# Changing a helical minibinder against a DUF4783 protein

A phenylalanine lies on the strands of a DUF4783 domain-containing protein from Cytophagales, amid nonpolar side chains bordered by charged ones. That protein is our target, and a 67-residue minibinder lays two helices against it. All structures and binding outcomes here are computed predictions, and none has been measured in an experiment.

Target sequence: MKTLILIFTLLLYPTQDETMKDIGTAMKAGSSKELIKFCNNTVEIKINGESSNYSRSQAEVILRDFFNKNSPKSFTYIHQGSSPEGLKYTIGRYTHNDGAYRVVMFIKKIGDNYLIDTLNFSQE

Starting binder: MSSSAEELVRRVRDFLRNAVDVLDQLPEYFRRRREEEGGSGDSEERDRRIFRHIVEQLAEELLEIIQ

Predicted structure:
Amino acid sequence: MKTLILIFTLLLYPTQDETMKDIGTAMKAGSSKELIKFCNNTVEIKINGESSNYSRSQAEVILRDFFNKNSPKSFTYIHQGSSPEGLKYTIGRYTHNDGAYRVVMFIKKIGDNYLIDTLNFSQE
Amino acid sequence: MSSSAEELVRRVRDFLRNAVDVLDQLPEYFRRRREEEGGSGDSEERDRRIFRHIVEQLAEELLEIIQ
């Protein structure tokens, strides 16, 4: 009974899990246009240690260049957790033809939405 | 060389690397959040609570790996 209620409750409240799923889909597709839909107005993007804060439209350009140079073969979540104060973090593995990136995201709850605050790509 | 022991070492090493990556991003996250909030009087205490909770979740996962 409790297990069925838990599963049913997750299906009734898909916004957090749906957001994570949609982000993962955008990553797997290498779609900067889809991924920035989940970005905050300003997002920190760090690639191999070089970081800057970007507007959503600037992030699209940076991410498009990254995806063009590192076309994704797969993306999977490895670990995730959250704080009561609305921070969610995820760790994923992003593979491409020449290697893999470890991807750390900080996702911030803003109102009723979950938006990417930080994207960090570290080559493995 | 035992594949079981080697696999456990690899899993723990990978986990610790991931944990470090999460922790390395917290200082900048706290700084940016504080700036967005206009320097709330409670922000330092909240940041410590967030840090503690994240470390606790990482520790729980580590214990799960070695069981």
């Amino acid at each position: 009974m409790k297990t069925l209620i838990l599963i049913f409750t997750l299906l009734l409240y898909p916004t957090q899990d749906e957001t994570m799923k949609d982000i993962g889909t955008a990553m797997k597709a290498g779609s900067s246009k889809e991924l920035i839909k989940f970005c905050n107005n300003t997002v920190e993007i760090k690639i191999n240690g070089e970081s800057s804060n970007y507007s959503r439209s600037q992030a699209e350009v940076i991410l498009r260049d990254f995806f063009n140079k590192n076309s994704p073969k797969s993306f999977t979540y490895i670990h995730q957790g959250s704080s009561p104060e609305g921070l969610k973090y995820t760790i994923g593995r992003y593979t491409h033809n020449d290697g893999a990136y470890r991807v750390v995201m900080f996702i911030k709850k803003i109102g009723d939405n979950y938006l990417i605050d930080t994207l960090n790509f570290s080559q493995e | 060389m035992s594949s079981s022991a080697e696999e456990l070492v690899r899993r723990v090493r990978d986990f610790l690397r991931n944990a470090v990556d999460v922790l390395d991003q917290l200082p900048e996250y706290f700084r940016r959040r504080r700036e967005e909030e206009g320097g709330s009087g409670d922000s330092e205490e909240r940041d410590r609570r967030i840090f503690r909770h994240i470390v606790e979740q990482l520790a729980e996962e580590l214990l799960e790996i070695i069981q």

On the binder's first helix, V22, Q25, L26 and Y29 surround that phenylalanine, target F106. The second helix runs beside target H79 through E85. Residues belong to the binder unless marked as the target's. Each mutant is made from the baseline, the best design so far.

## N18E, V22L and R33E

Q: True or false: relative to the baseline, N18E, V22L and R33E would favor binding.

A: False; predicted binding is about the same, and the baseline stays. On the first helix, E18 adds contacts with target I78 and R102, while L22 keeps target Y89 and F106 but loses I91. E33 trades a hydrogen bond to the target E85 backbone for a salt bridge with target K108, near the like-charged target D117. Gains and losses may cancel.

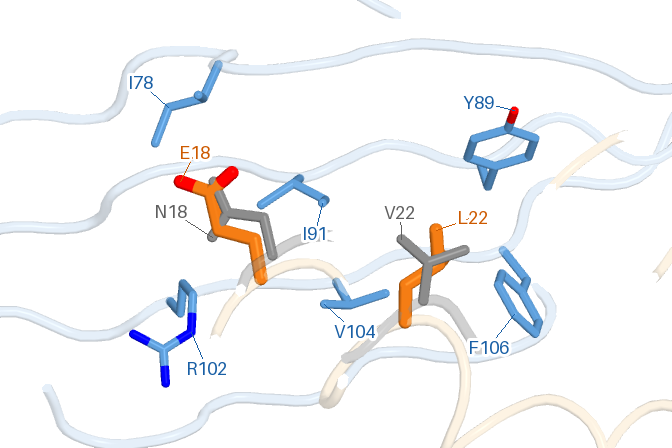
V22L and N18E, old side chains gray and new ones orange, with target Y89, I91, R102 and F106 in blue. The close-ups each come from a single predicted structure, whose polar contacts are dashed; only those that persist from model to model count as bonds in the text.

## Y29R, I54M and E61D

Q: Would you expect Y29R, I54M and E61D to loosen the binder's hold?

A: Yes, the modelled hold loosens. In the baseline, Y29 rests against target L87, F106 and D117, I54 meets target Y89, and E61 hydrogen-bonds to target H79. The mutant cannot be placed reliably, so its contacts are unknown. Arginine may suit the nonpolar patch poorly, but any of the changes could contribute.

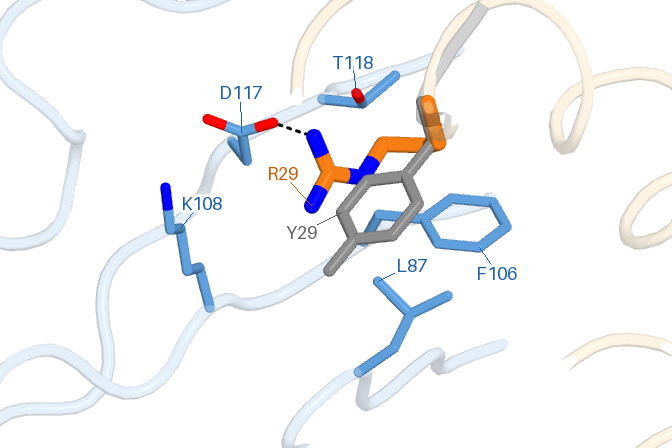
Y29R with target L87, F106 and D117.

## Q57S

Q: Is Q57S harmful or helpful to the complex?

A: Neither; it is predicted to be roughly neutral and is not kept. On the second helix, glutamine touches target G81 and hydrogen-bonds to the target S82 backbone. The shorter serine bonds to target Y89 instead, which may compensate.

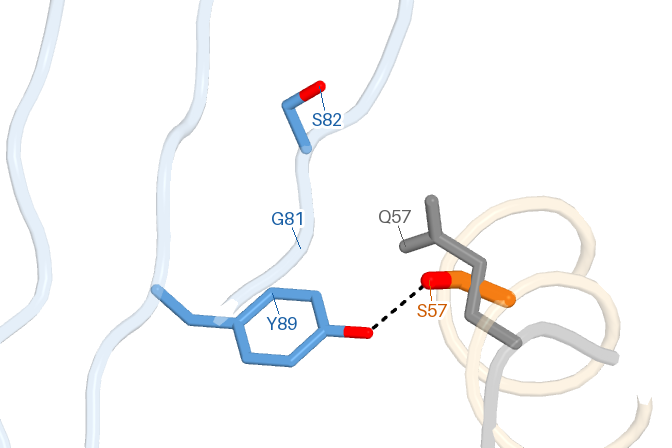
Q57S with target G81, S82 and Y89.

## H53A

Q: Does H53A weaken binding?

A: No, it strengthens predicted binding and joins the baseline. Alanine gives up histidine's hydrogen bond to the target S82 backbone but still touches target S83 and P84. Elsewhere, F15 and N18 reach target H79, while several polar contacts disappear. A small, helix-favoring side chain may let the second helix settle more comfortably here.

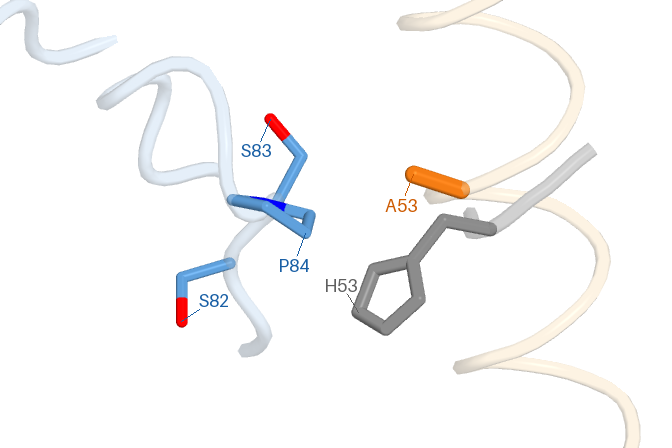
H53A with target S82, S83 and P84.

## V22M

Q: True or false: V22M would favor binding over the new baseline.

A: False; it is expected to disfavor binding. Valine sits against target Y89 and I91. Methionine keeps the former but leaves the latter for target V104 and F106, and L58 loses target Y89. Since leucine is tolerated here alongside other changes, the trouble may be methionine's length and flexibility more than bulk alone.

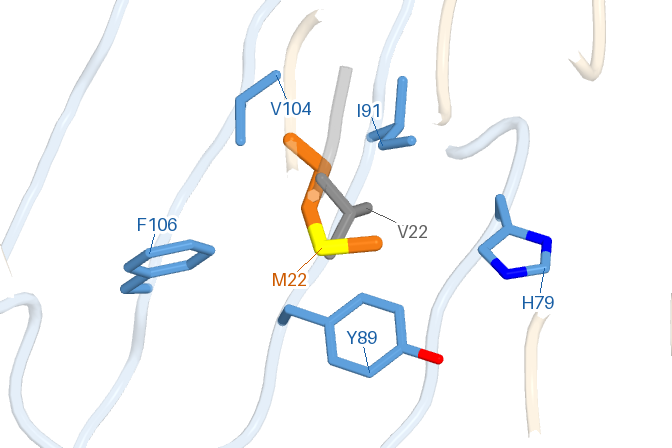
V22M with target Y89, I91, V104 and F106.

## L26K, Y29R and R49P

Q: Would you expect L26K, Y29R and R49P to loosen the hold?

A: Yes, the predicted hold loosens greatly, and no dependable arrangement emerges. L26 and Y29 both cover target F106 in the baseline, and R49 forms a salt bridge with target E85. Two charges over an aromatic ring are probably costly, and proline may distort the second helix, though these effects cannot be separated.

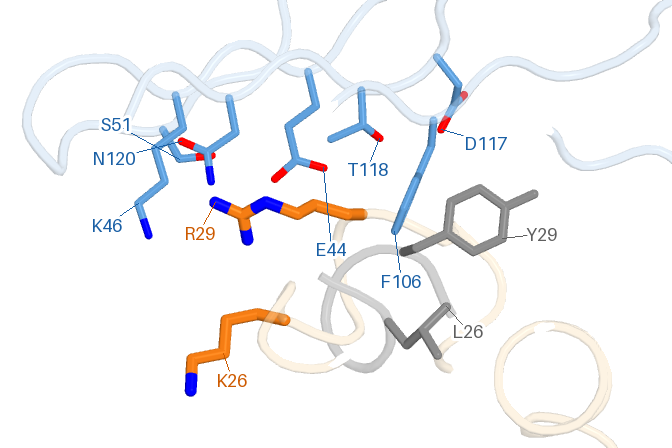
Y29R and L26K with target E44, F106 and D117.

## E36D

Q: Is E36D harmful or helpful?

A: Neither, in the prediction, so E36 stays. Late in the first helix, this glutamate lies near target D117, another negative charge. The shorter aspartate makes no lasting contact, and any relief from repulsion brings no evident benefit.

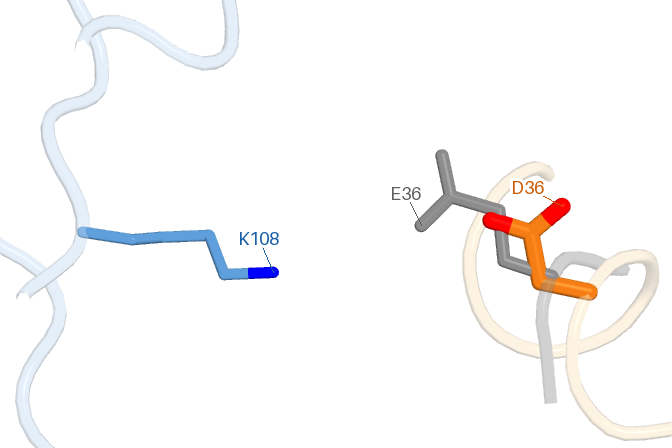
E36D with target K108.

## D21Y

Q: Does D21Y weaken binding?

A: Yes, computed binding weakens. Aspartate on the first helix forms a salt bridge with target R102. Tyrosine lies against target R102, V104 and S122 but carries no charge, suggesting that the added packing cannot repay the lost pairing.

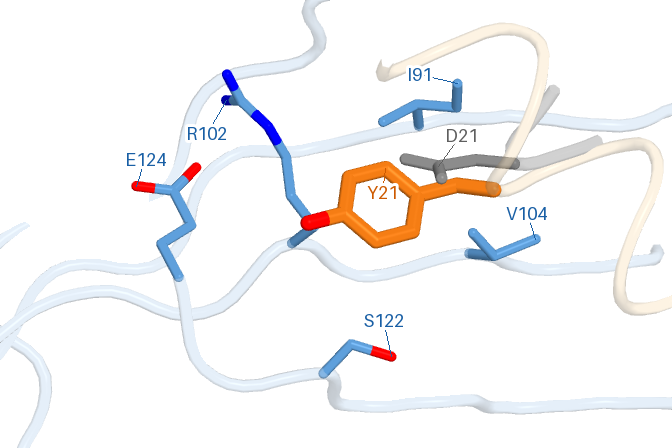
D21Y with target R102, V104 and S122.

## L26M

Q: True or false: L26M would favor binding.

A: False; modelled binding is essentially unaffected, and leucine stays. Both side chains contact target F106, so a nonpolar residue of similar size appears to serve equally well.

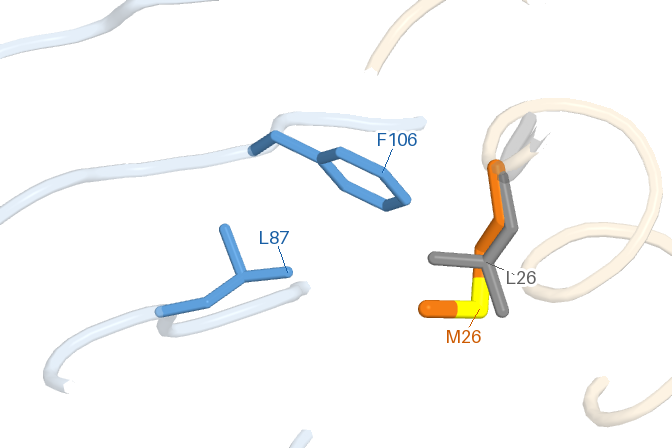
L26M with target L87 and F106.

## N18M, Y29R and I54F

Q: Would you expect N18M, Y29R and I54F to loosen the hold?

A: Yes, it is predicted to loosen sharply, leaving the binder's position uncertain. Methionine cannot reproduce N18's hydrogen bond to target R102, arginine removes the ring against target F106, and phenylalanine may crowd target Y89 where I54 fits. Y29R recurs in mutants that fare poorly, which casts suspicion on it without isolating it.

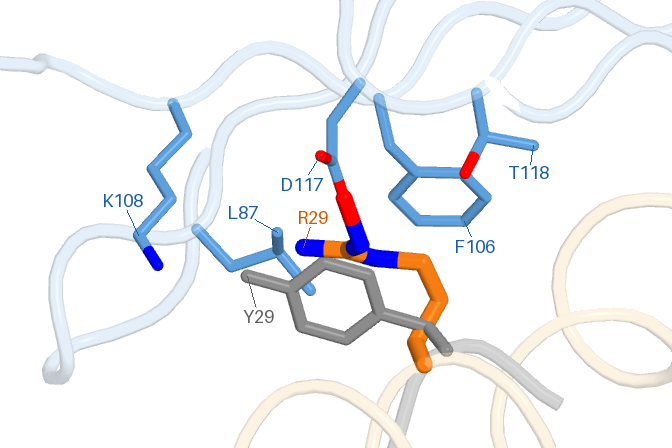
Y29R with target L87, F106 and K108.

## F30Q, R32K and E61G

Q: Are F30Q, R32K and E61G harmful or helpful to the complex?

A: Helpful, by a large predicted margin, and all three enter the baseline. F30 has no stable target contact, and Q30 only grazes target L87. R32 forms salt bridges with target E44 and D117, which K32 merely brushes. G61 loses glutamate's hydrogen bond to target H79. Although D21 and V22 gain contact with target V104, the contacts do not explain so large a gain, and no single change can take the credit.

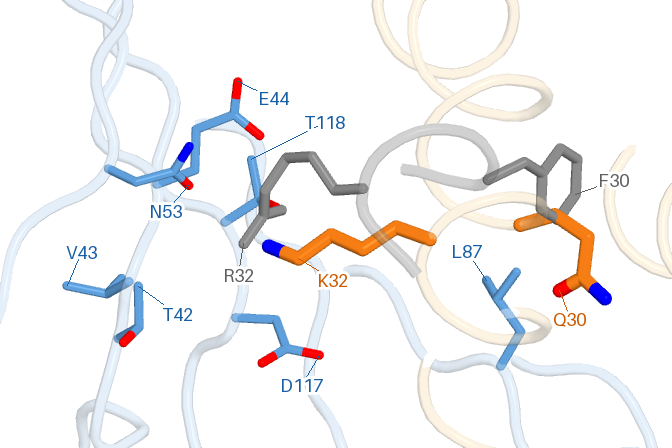
R32K and F30Q with target E44, N53, L87 and D117.

## R17D, N18Q and I66L

Q: Do R17D, N18Q and I66L weaken binding?

A: Yes, they are predicted to. Position 17 hardly reaches target R102 in either form, and position 66 has no steady contact. Q18 retains target I91 and R102 and adds target I78. Elsewhere, D21 loses target V104 and L26 moves from target L87 to F106, but the cause remains unclear.

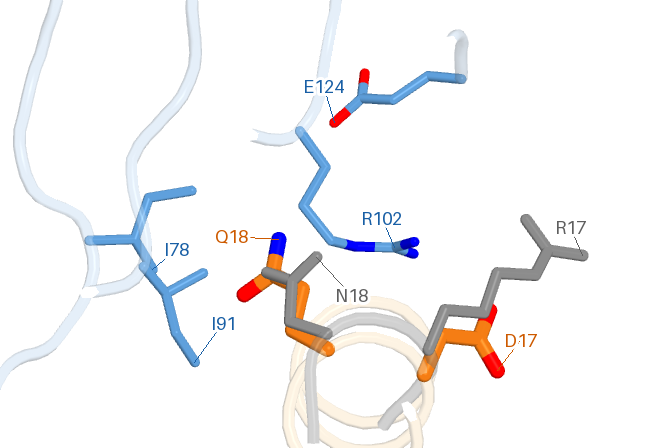
N18Q and R17D with target I78, I91 and R102.

## R17D, I50E and Q57N

Q: True or false: R17D, I50E and Q57N would favor binding.

A: False; computed binding is about level, so the baseline stands. D17, like arginine, only skims target R102. E50 keeps isoleucine's contacts with target E85 and L87 and adds a hydrogen bond to target S83. N57 loses target H79 and G81 but holds target S82 and Y89. This stretch of the second helix seems tolerant of polar replacements.

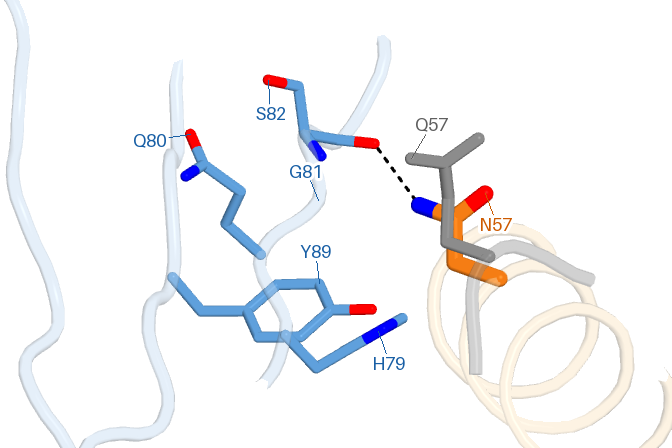
Q57N with target H79, G81, S82 and Y89.

## Q25T

Q: Would you expect Q25T to loosen the hold?

A: Yes, the modelled hold is far looser. Glutamine lies against target F106 and hydrogen-bonds to target N120. Threonine keeps both interactions and adds target V104 and T118, so its own contacts hardly explain the drop. However, N18, D21 and L26 lose contacts with target R102, V104 and L87, respectively. A shorter, branched side chain that is less suited to helices may shift how the first helix sits.

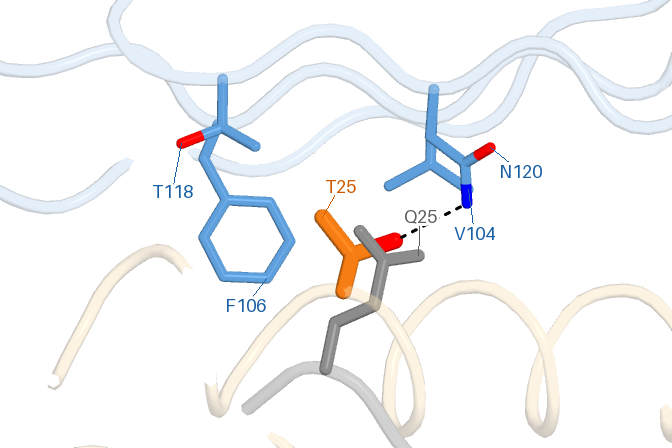
Q25T with target V104, F106, T118 and N120.

## Y29F, R49K and I54V

Q: Are Y29F, R49K and I54V harmful or helpful?

A: Harmful, by prediction. F29 preserves the ring's packing but lacks the hydroxyl that bonds to target D117. K49 touches target E85 without arginine's salt bridge. V54 keeps target Y89 but no longer reaches target S82 or L87. Each conservative change gives something up, and their shares are unknown.

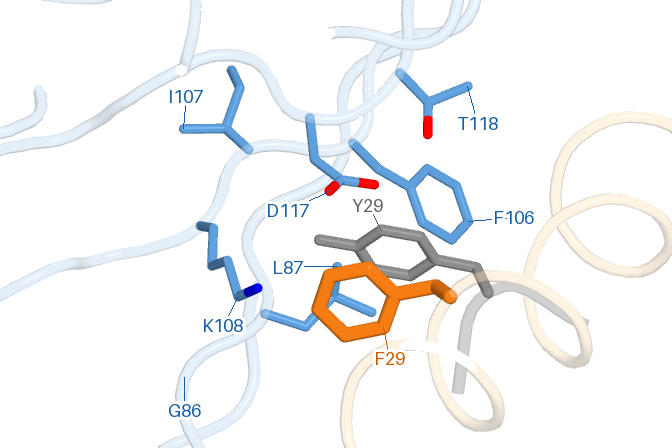
Y29F with target L87, F106, K108 and D117.

## F15N, L26F and Y29I

Q: Do F15N, L26F and Y29I weaken binding?

A: Yes, predicted binding falls steeply. N15 loses phenylalanine's contacts with target I78 and H79. F26 only brushes target L87, where leucine rests firmly. I29 still meets target L87 and F106 but loses the hydrogen bond to target D117. Poorer fit along the first helix is a plausible shared cause.

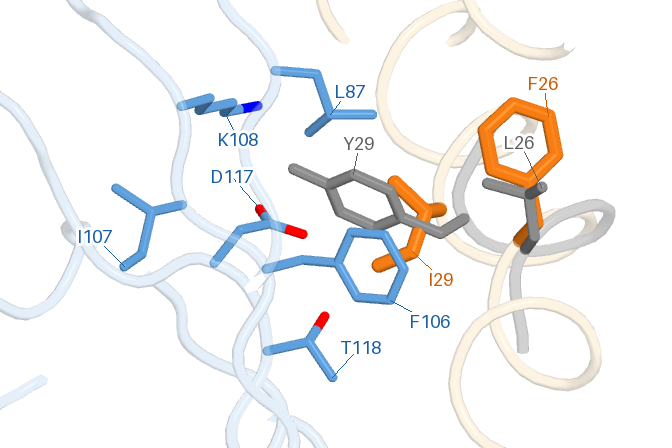
Y29I and L26F with target L87, F106 and D117.

## R17M, E36A and R49Y

Q: True or false: R17M, E36A and R49Y would favor binding.

A: False; they are expected to disfavor it strongly, and the mutant has no trustworthy placement. R17 scarcely meets target R102 in the baseline, but E36 pairs with target K108 and R49 with target E85. Removing both salt bridges together may unseat this end of the binder.

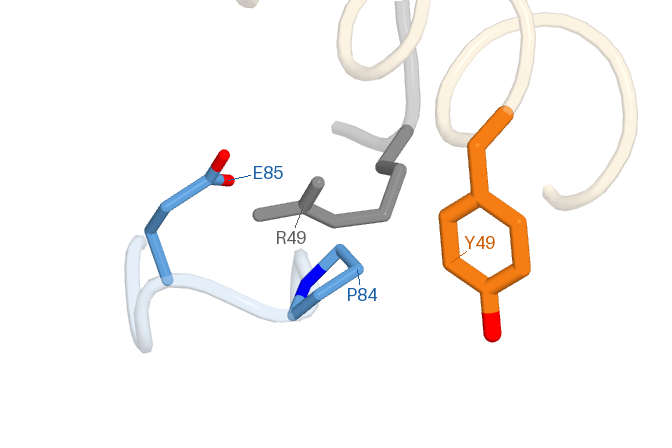
R49Y with target P84 and E85.

## What the target wants

The best design carries F30Q, R32K, H53A and E61G. It is predicted to bind far better than the start, with a confidently modelled interface.

Final binder: MSSSAEELVRRVRDFLRNAVDVLDQLPEYQRKRREEEGGSGDSEERDRRIFRAIVEQLAEGLLEIIQ

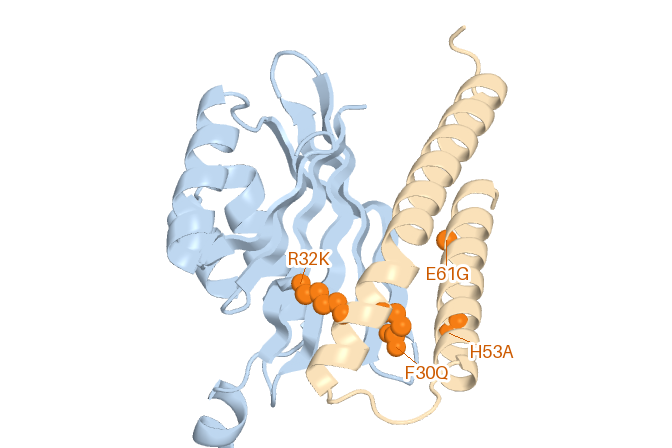
The final complex, with the target pale blue, the binder pale orange and the changed side chains as orange spheres.

The predictions favor a nonpolar face over the target's strands: V22 against target Y89, I91 and V104, leucine or methionine at 26, and I54 and L58 against target Y89. Single changes support a negative charge at 21 for target R102, glutamine at 25 for target F106 and N120, and a small alanine at 53 beside target S83. Position 57 accepts shorter polar side chains.

Combined changes suggest, less firmly, keeping F15 against target I78 and H79, tyrosine at 29 for both its ring and its hydroxyl, and the charges of E36 and R49. Q30, K32 and G61 are favored as a set.

The predictions disfavor tyrosine at 21, methionine at 22 and especially threonine at 25, along with combinations that put positive charge over target F106 or remove the salt bridges to target K108 and E85 together.